Substitutions in a nanobody designed against very short patch repair endonuclease

Target, very short patch repair endonuclease: MDVHSPEQRSFNMSRIRGKDTQPEIMVRRWLWANGYRYRLYRKDLPGKPDIVLSKYRAAIFVHGCYWHRHGCRMTTTPESRKDFWITKFNDTIKRDKSNVRALLEKSWRVMVIWECSLHGKDADFDLVAKQIKDFLHSDVRYFASGSHVID

Starting nanobody (numbered sequentially, not by an antibody scheme): QVKLEESGGGLVQAGGSLRLSCAASERLSSNAPMAWFRQAPGAEREFVAVIAGIRGRTYYADSVKGRFTISRDNAKVTVYLQMNNLKREDTAVYFCAVSLFRTNLEEAEDYDYWGQGTQVTVSS

Predicted complex (target, then binder):
Amino acid sequence: MDVHSPEQRSFNMSRIRGKDTQPEIMVRRWLWANGYRYRLYRKDLPGKPDIVLSKYRAAIFVHGCYWHRHGCRMTTTPESRKDFWITKFNDTIKRDKSNVRALLEKSWRVMVIWECSLHGKDADFDLVAKQIKDFLHSDVRYFASGSHVID
Amino acid sequence: QVKLEESGGGLVQAGGSLRLSCAASERLSSNAPMAWFRQAPGAEREFVAVIAGIRGRTYYADSVKGRFTISRDNAKVTVYLQMNNLKREDTAVYFCAVSLFRTNLEEAEDYDYWGQGTQVTVSS
């Protein structure tokens, strides 16, 4: 018997699929409300960025901290089948790096929005919204929200 | 393509000072970690210093604390390493590096772009 709430089940499935997550929806709604036009999941771009704003030549990834191995407190490692998960996580890290490098080489600008900046105790969506606006209206090639280890 | 270029190396007597610079070909990020590593002949590349985050927090290897200072000029996409009271043990090729993806910042494998290196030689 599945004892999880509908919301918990939906959240679990969205993490498995890797798209249309609650953090992604928060970002898309803000962009739409503020007059930005975008496309979702462009298959012709490395990594199929979650959100693409061609006017700004910007690709935005909204990353779950667990699956994409941000390194914050949300980046836990399962105790069961540890070697399997470490290998899978390392493959994800390698793929993420390759995709961003390819985008930068194709003259795209890349923003990564980490889930911890949008959801949870340390979330501050007003700050993230400012960071998105500043990034889009700058010449900066790469920006990542969320905390770094030495902060 | 992102390129990092170090400068400011050279020959200096023990007790002297040098200032290294690392310029990026374009502005990557105001909060991406930028670090200095060094490699002496026959040794592994070792961490020296890093500056990261919007606030510019810094961290140093124990061997250089109090003698070396890392700083940056985000308007010019340049990172500096001021090296004071140099010792023979500081002789090495110094490399500038940038990390885009990882938060474990003392390990060389966590850095994604590297410069060519600049030689620092400290004479007796």

All structures and effects described here are computational: a structure prediction decided each outcome, and nothing was assayed.

1. The first mutant was L28→F + S30→D + L100→H + T103→S. In the nanobody's CDR3, L100 had packed against target Y142 and hydrogen-bonded to it through the backbone, while T103 had rested on target V149. In CDR1, L28 and S30 had only grazed the target's V140–F143 stretch. The mutant was expected to reduce affinity sharply, and the starting design remained the running best. It could not be placed reliably on the target, so its contacts were unknown. Putting a polar ring where leucine had fitted against Y142 was a plausible cause, though the other substitutions may have contributed.

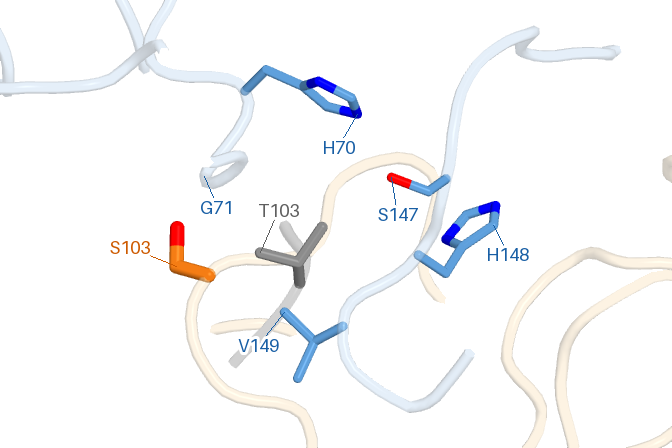
T103→S near target H70, H148 and V149, with the mutant laid onto the earlier pose, the old side chain in gray, the new one in orange and target residues in blue. Here and below, any dashes link polar atoms that lie close in one sampled model; the text counts only contacts that most of the models share.

2. L28→M + L100→S + L105→K + Y113→L involved the lightly engaged L28 of CDR1 and three packing residues of CDR3. L100 had lain against target Y142, L105 against target I150, and Y113 against R101 on a target helix. A large drop in affinity was expected, and the mutant was discarded. No dependable binding mode emerged. Serine would cover little of Y142, lysine would bring a charge to an aliphatic contact, and leucine lacks the flat ring that can lie along an arginine, so the losses may have added up.

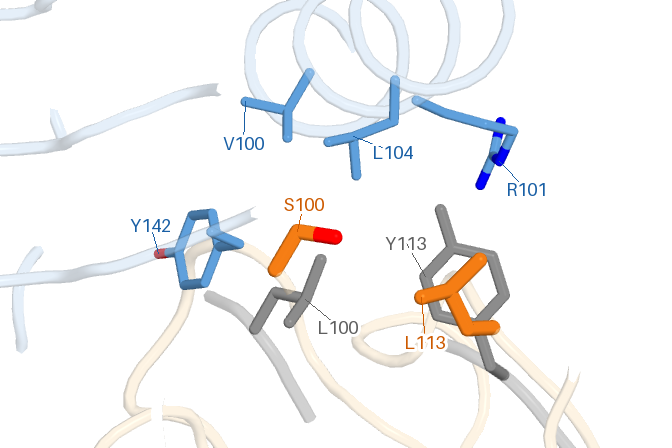
L100→S and Y113→L with target V100, R101, L104 and Y142.

3. In P33→L + G53→K + R57→K, the CDR1 residue P33 had made no steady contact with the target. In CDR2, G53 had brushed target D151 and R57 had packed on target I150. These substitutions were expected to reduce affinity greatly and were not kept. The model found no convincing complex, and the modest original contacts did little to explain why. Proline and glycine have unusual backbone preferences, so replacing them may have altered the loops themselves.

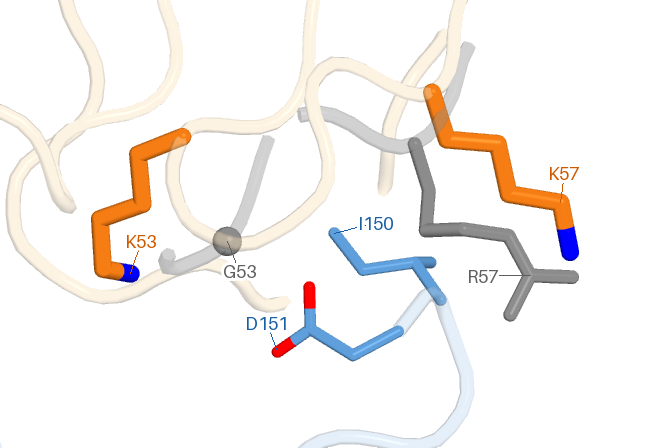
R57→K and G53→K beside target I150 and D151.

4. S29→A + I54→T + S99→M + R102→V touched all three binding loops. The S29 side chain had hydrogen-bonded to the backbone of target Y142 and packed on that residue. I54 had grazed target Q131 and F143, R102 had grazed target I93 and K97, and S99 had had no steady partner. The combination was expected to enhance affinity, and it became the running best. A29 now made a backbone-to-backbone hydrogen bond with Y142 and packed on F143. V102 packed on I150, a contact that nanobody L105 gave up, while T54 and M99 only skimmed target S147 and K97, respectively. A small side chain at 29 may have let CDR1 pair more closely with the target strand, and valine probably suited the hydrophobic I150, but no substitution could be credited alone.

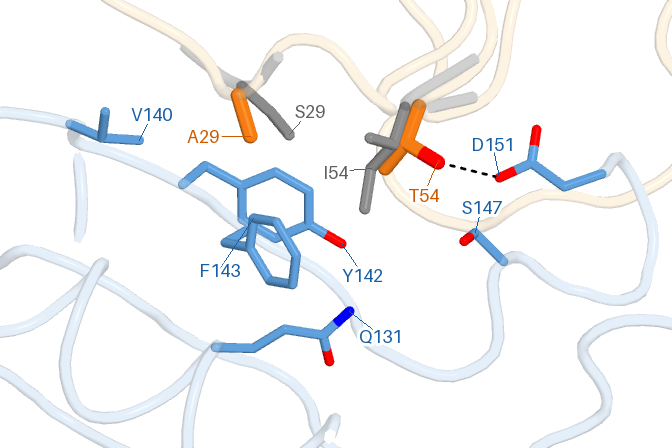
S29→A and I54→T with target Q131, Y142, F143 and S147.

5. Next came A29→T + L100→T + D112→N. A29 had paired with the backbone of target Y142 and packed on F143, and L100 had contacted target V100 and Y142. D112, in CDR3, had formed salt bridges with target K97 and R101. Affinity was expected to fall steeply, so the running best stayed as in mutant 4. The complex was too uncertain to inspect. Asparagine would remove the charge that complemented the basic helix, and the branched threonines may have fitted poorly along the target strand.

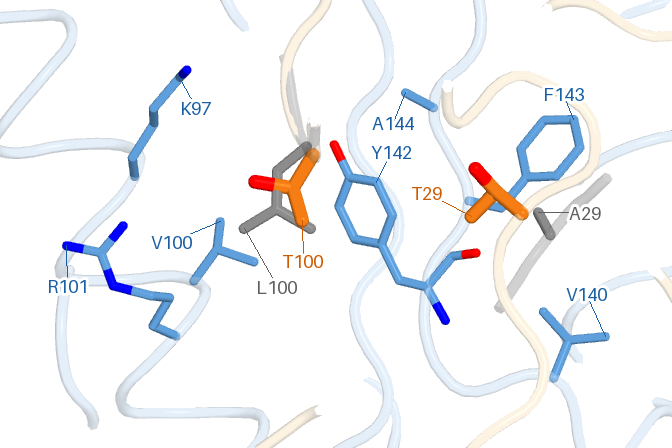
L100→T and A29→T near target V100, Y142 and F143, with the mutant laid onto the earlier pose.

6. R55→H + R57→S + F101→N replaced two CDR2 arginines and a CDR3 phenylalanine. Both arginines had packed on target D151, with R57 also hydrogen-bonding to its backbone. F101 had sat among target D96, K97, V100, V112 and W114. The mutant was set aside, as it was expected to reduce affinity severely. No credible pose was obtained. A small polar amide would be a poor filler for the largely nonpolar site that had held the phenyl ring, though losing positive charge near D151 could also have mattered.

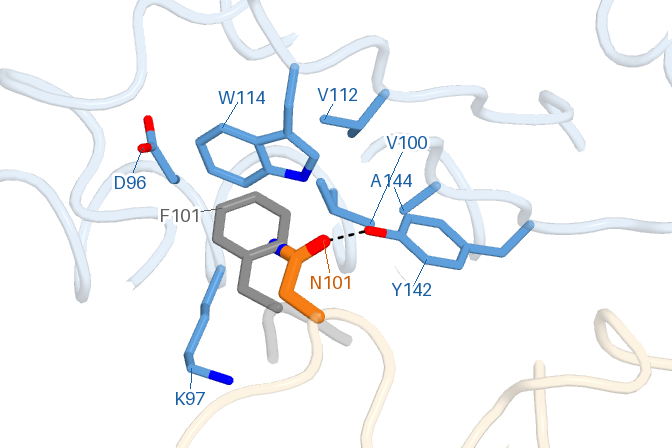
F101→N among target D96, K97, V100, V112 and W114.

7. Before R57→N + V102→L + T103→K, R57 had engaged target D151 and V102 had packed on target I150. T103 had lightly touched target R69, H70 and K97. The expected result was a major reduction in affinity, and none of the substitutions was retained. The nanobody had no well-defined position on the target. Lysine at 103 would have approached an already basic patch, making repulsion one possibility. The lost arginine and the different shape of leucine at 102 were others.

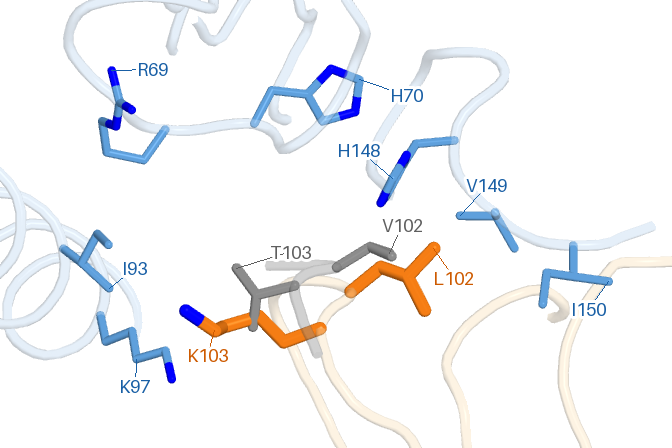
V102→L and T103→K with target R69, H70, K97 and I150.

8. The next mutant was R27→K + L28→G + Y59→R + V102→I. R27, in CDR1, had packed on target D139 and V140, formed a salt bridge with D139 and paired its backbone with that of R141. L28 had grazed target V140 and Y142. Y59, in CDR2, had grazed target I150, on which V102 had packed. This set was expected to reduce affinity and was dropped. K27 kept the salt bridge and I102 still packed on I150, while G28 remained marginal and R59 found no steady partner. Nanobody A32 and L105 gained packing on Y142 and I150, respectively. However, the backbone hydrogen bonds from positions 27 and 29 disappeared, as did the packing of E26 on target R141 and of A29 on F143. CDR1 seemed to have loosened from the target strand, perhaps helped by the flexible glycine.

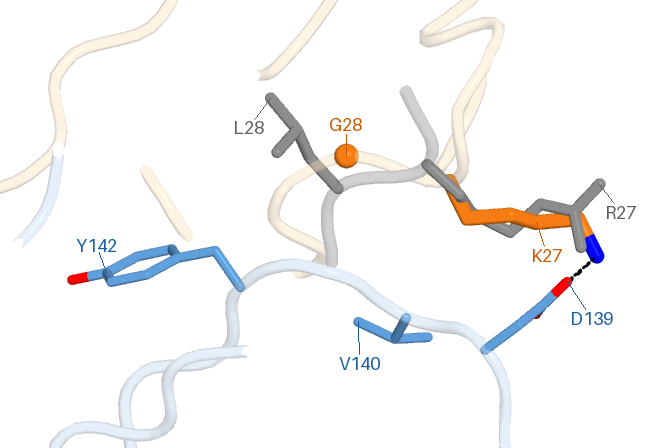
R27→K and L28→G alongside target D139, V140 and Y142.

9. R55→H + L105→Y + D112→P changed R55, which had packed on target D151, and L105, which by now only brushed target I150. It also removed the D112 salt bridges to target K97 and R101. Affinity was expected to be far lower than that of the running best, which was unchanged. The prediction settled on no trustworthy arrangement. As in mutant 5, the acidic partner of the helix was gone, and proline may also have distorted the end of CDR3. Neither mutant tested position 112 alone.

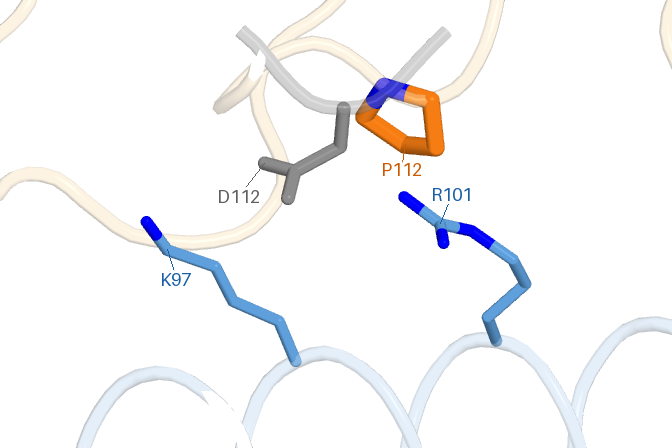
D112→P opposite target K97 and R101.

10. In G53→E + L100→K + F101→V + Y113→N, G53 had lain at the edge of target I150. L100 had packed on target V100 and Y142, F101 had occupied the site around target D96, K97 and V100, and Y113 had rested on target R101. Together the substitutions were expected to reduce affinity drastically, and they went no further. With no reliable complex, the reason could only be inferred: two aromatic rings had been removed, and a positive charge had been introduced close to a basic helix.

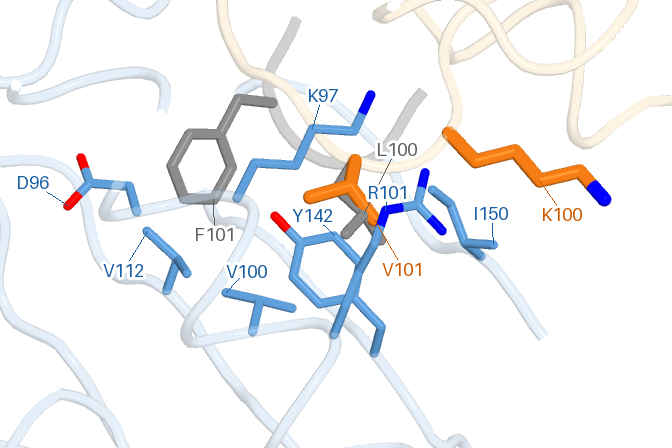
F101→V and L100→K with target K97, V100, R101, V112 and Y142.

11. R27→K + N31→Y + A52→N + Y59→L involved CDR1 and CDR2. R27 had held target D139, V140 and R141, while N31 had packed on target F143 and hydrogen-bonded to the backbone of A144. A52 had packed on target I150, and Y59 had just reached it. A reduction in affinity was expected, leaving mutant 4 as the running best. The nanobody shifted on the target. Y31 packed on target L127, Q131, D134 and F143 and hydrogen-bonded to D134, which also became the salt-bridge partner of K27. N52 and L59 stayed at I150. The backbone pairing at 27 and 29 was lost, and nanobody E26 left its salt bridge with R141 to sit near the like-charged D139. The new contacts apparently did not make up for the lost strand pairing.

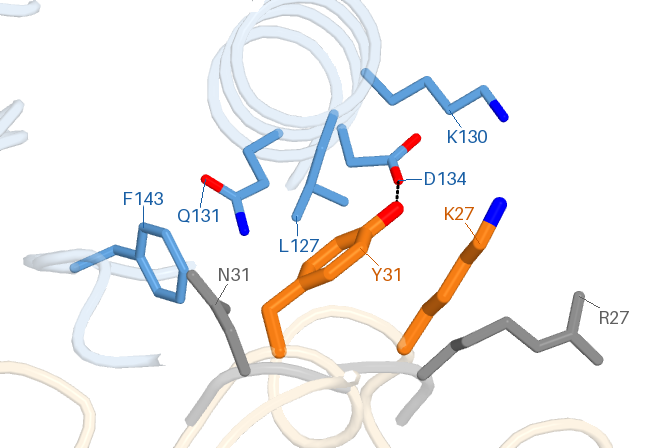
N31→Y and R27→K near target L127, Q131, D134 and F143, with the earlier nanobody laid onto the new pose.

12. E26→P + G53→Q + L100→D + Y113→D replaced E26, which had formed a salt bridge with target R141, and G53, which had skimmed target I150. L100 had packed on target V100 and Y142, and Y113 on target R101. The mutant was expected to reduce affinity by a wide margin and was abandoned. Its placement on the target was unresolved. Although the nearby helix was basic, short aspartates probably could not replace the packing of leucine and tyrosine, and proline removed the charge facing R141.

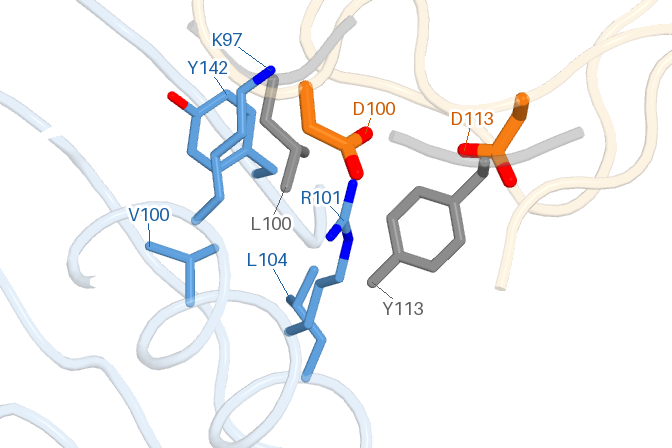
L100→D and Y113→D with target K97, V100, R101, L104 and Y142.

13. For A32→L + E106→R + D110→N, neither A32 in CDR1 nor E106 in CDR3 had made steady contact with the target. D110, also in CDR3, had hydrogen-bonded to target K97 through its backbone. Enhanced affinity was expected, and all three substitutions entered the running best. L32 now packed on target Y142, N110 kept the hydrogen bond to K97, and R106 made no steady contact. Elsewhere, N31 lost its hydrogen bond to target A144, L100 its packing on target V100, and F101 its packing on target V112. The longer leucine reaching Y142 was the most visible explanation, although indirect effects of the charge changes could not be excluded.

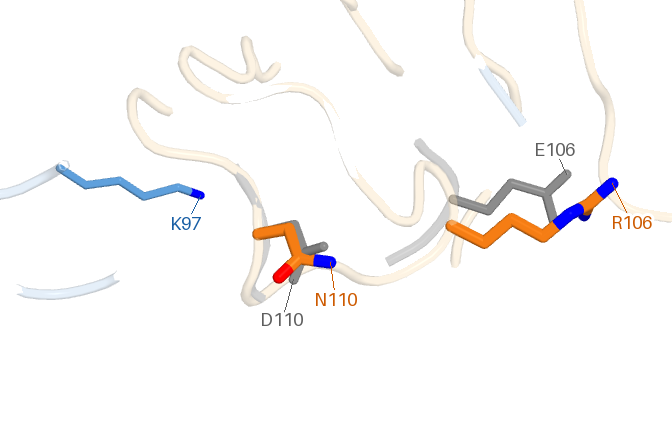
D110→N and E106→R shown with target K97.

14. T54→I + T103→L + E107→D + A108→P restored the original CDR2 residue at 54 and altered three CDR3 positions. None of the old residues had been in steady contact with the target in the running best. This mutant was expected to enhance affinity and took over as the running best. L103 packed on I93 of the target helix, I54 brushed target D151, and D107 and P108 had no steady partners. Leucine probably extended the hydrophobic contact along the helix, which serine and lysine at 103 would have been less able to do. Proline might also have stiffened the loop, and the contributions were not separated.

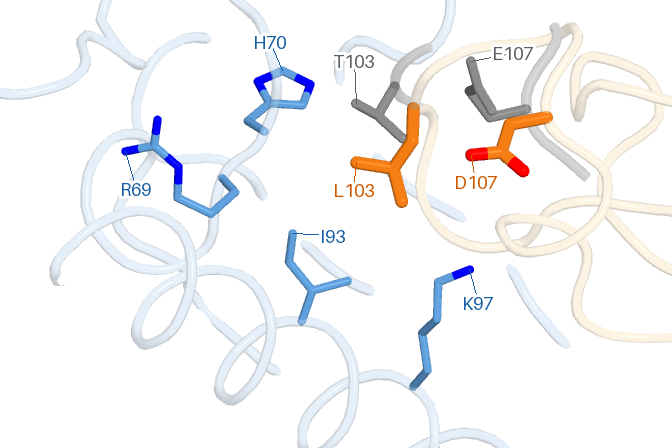
T103→L and E107→D with target R69, H70, I93 and K97.

15. In R27→Q + R57→K + L100→I, R27 had formed a salt bridge with target D139, packed on V140 and paired with the R141 backbone. R57 had only grazed target D151, and L100 had packed on and hydrogen-bonded to target Y142. The substitutions were expected to reduce affinity substantially and were not adopted. Q27 kept the packing and backbone pairing but lost the salt bridge, and K57 had no steady contact. I100 preserved the Y142 interactions and added packing on target K97 and V100, while nanobody Y113 lost its packing on target L104. The missing charge at 27, or a small displacement of CDR3 by the branched isoleucine, may have been responsible, but the contacts did not fully explain so large an effect.

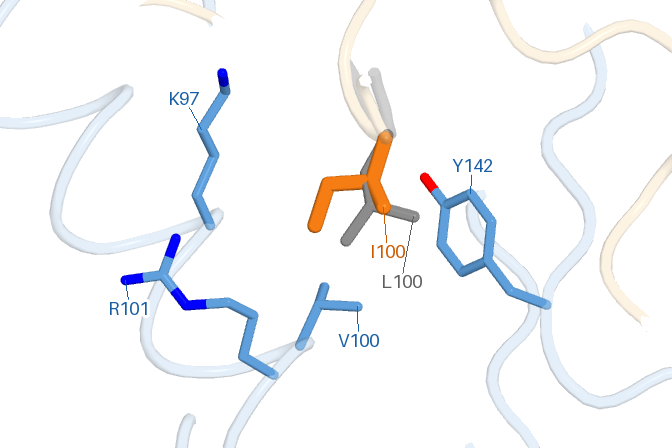
L100→I among target K97, V100, R101 and Y142.

The best design overall was mutant 14, which differed from the start by S29→A + A32→L + S99→M + R102→V + T103→L + E106→R + E107→D + A108→P + D110→N. It was expected to enhance affinity greatly over the starting nanobody, although its interface was modelled with only moderate confidence.

Final nanobody: QVKLEESGGGLVQAGGSLRLSCAASERLASNLPMAWFRQAPGAEREFVAVIAGIRGRTYYADSVKGRFTISRDNAKVTVYLQMNNLKREDTAVYFCAVMLFVLNLRDPENYDYWGQGTQVTVSS

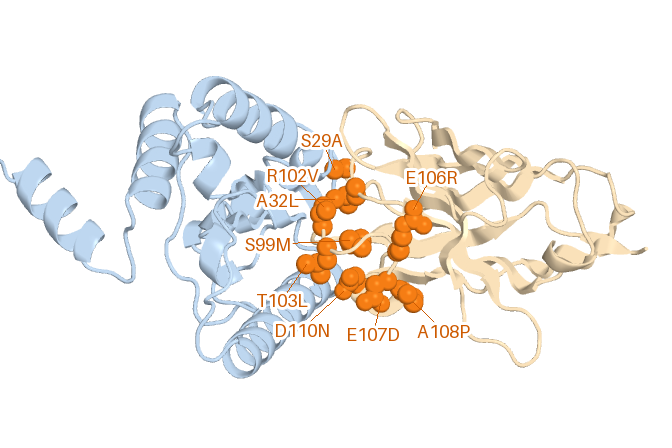
The whole final complex, with the target in pale blue, the nanobody in pale orange and the side chains that differ from the start as orange spheres.

The predictions favored a binder that paired CDR1 with the target's D139–F143 stretch and laid CDR3 against its I93–L104 helix. In CDR1, that meant an acidic residue at 26 for target R141, arginine at 27 for target D139, a small alanine at 29 and backbone hydrogen bonds to R141 and Y142. Leucines at nanobody positions 32 and 100 packed on Y142. In CDR3, the favored residues were an aromatic F101 against target D96, K97 and V100, a compact V102 on target I150, and a hydrophobic L103 on target I93. The acidic D112 met target K97, and the aromatic Y113 covered target R101 and L104.

The predictions disfavored loosening the CDR1 backbone pairing, removing the charge at 27 or 112, and giving up the rings at 101 and 113. Every mutant that replaced R27, G53, R57 or L100 also fared worse, even with similar side chains such as lysine for arginine or isoleucine for leucine. Because substitutions always came in groups, these preferences remained inferences. The predicted gains came when the main anchors were kept and nonpolar side chains were added at neighboring positions that had made little contact.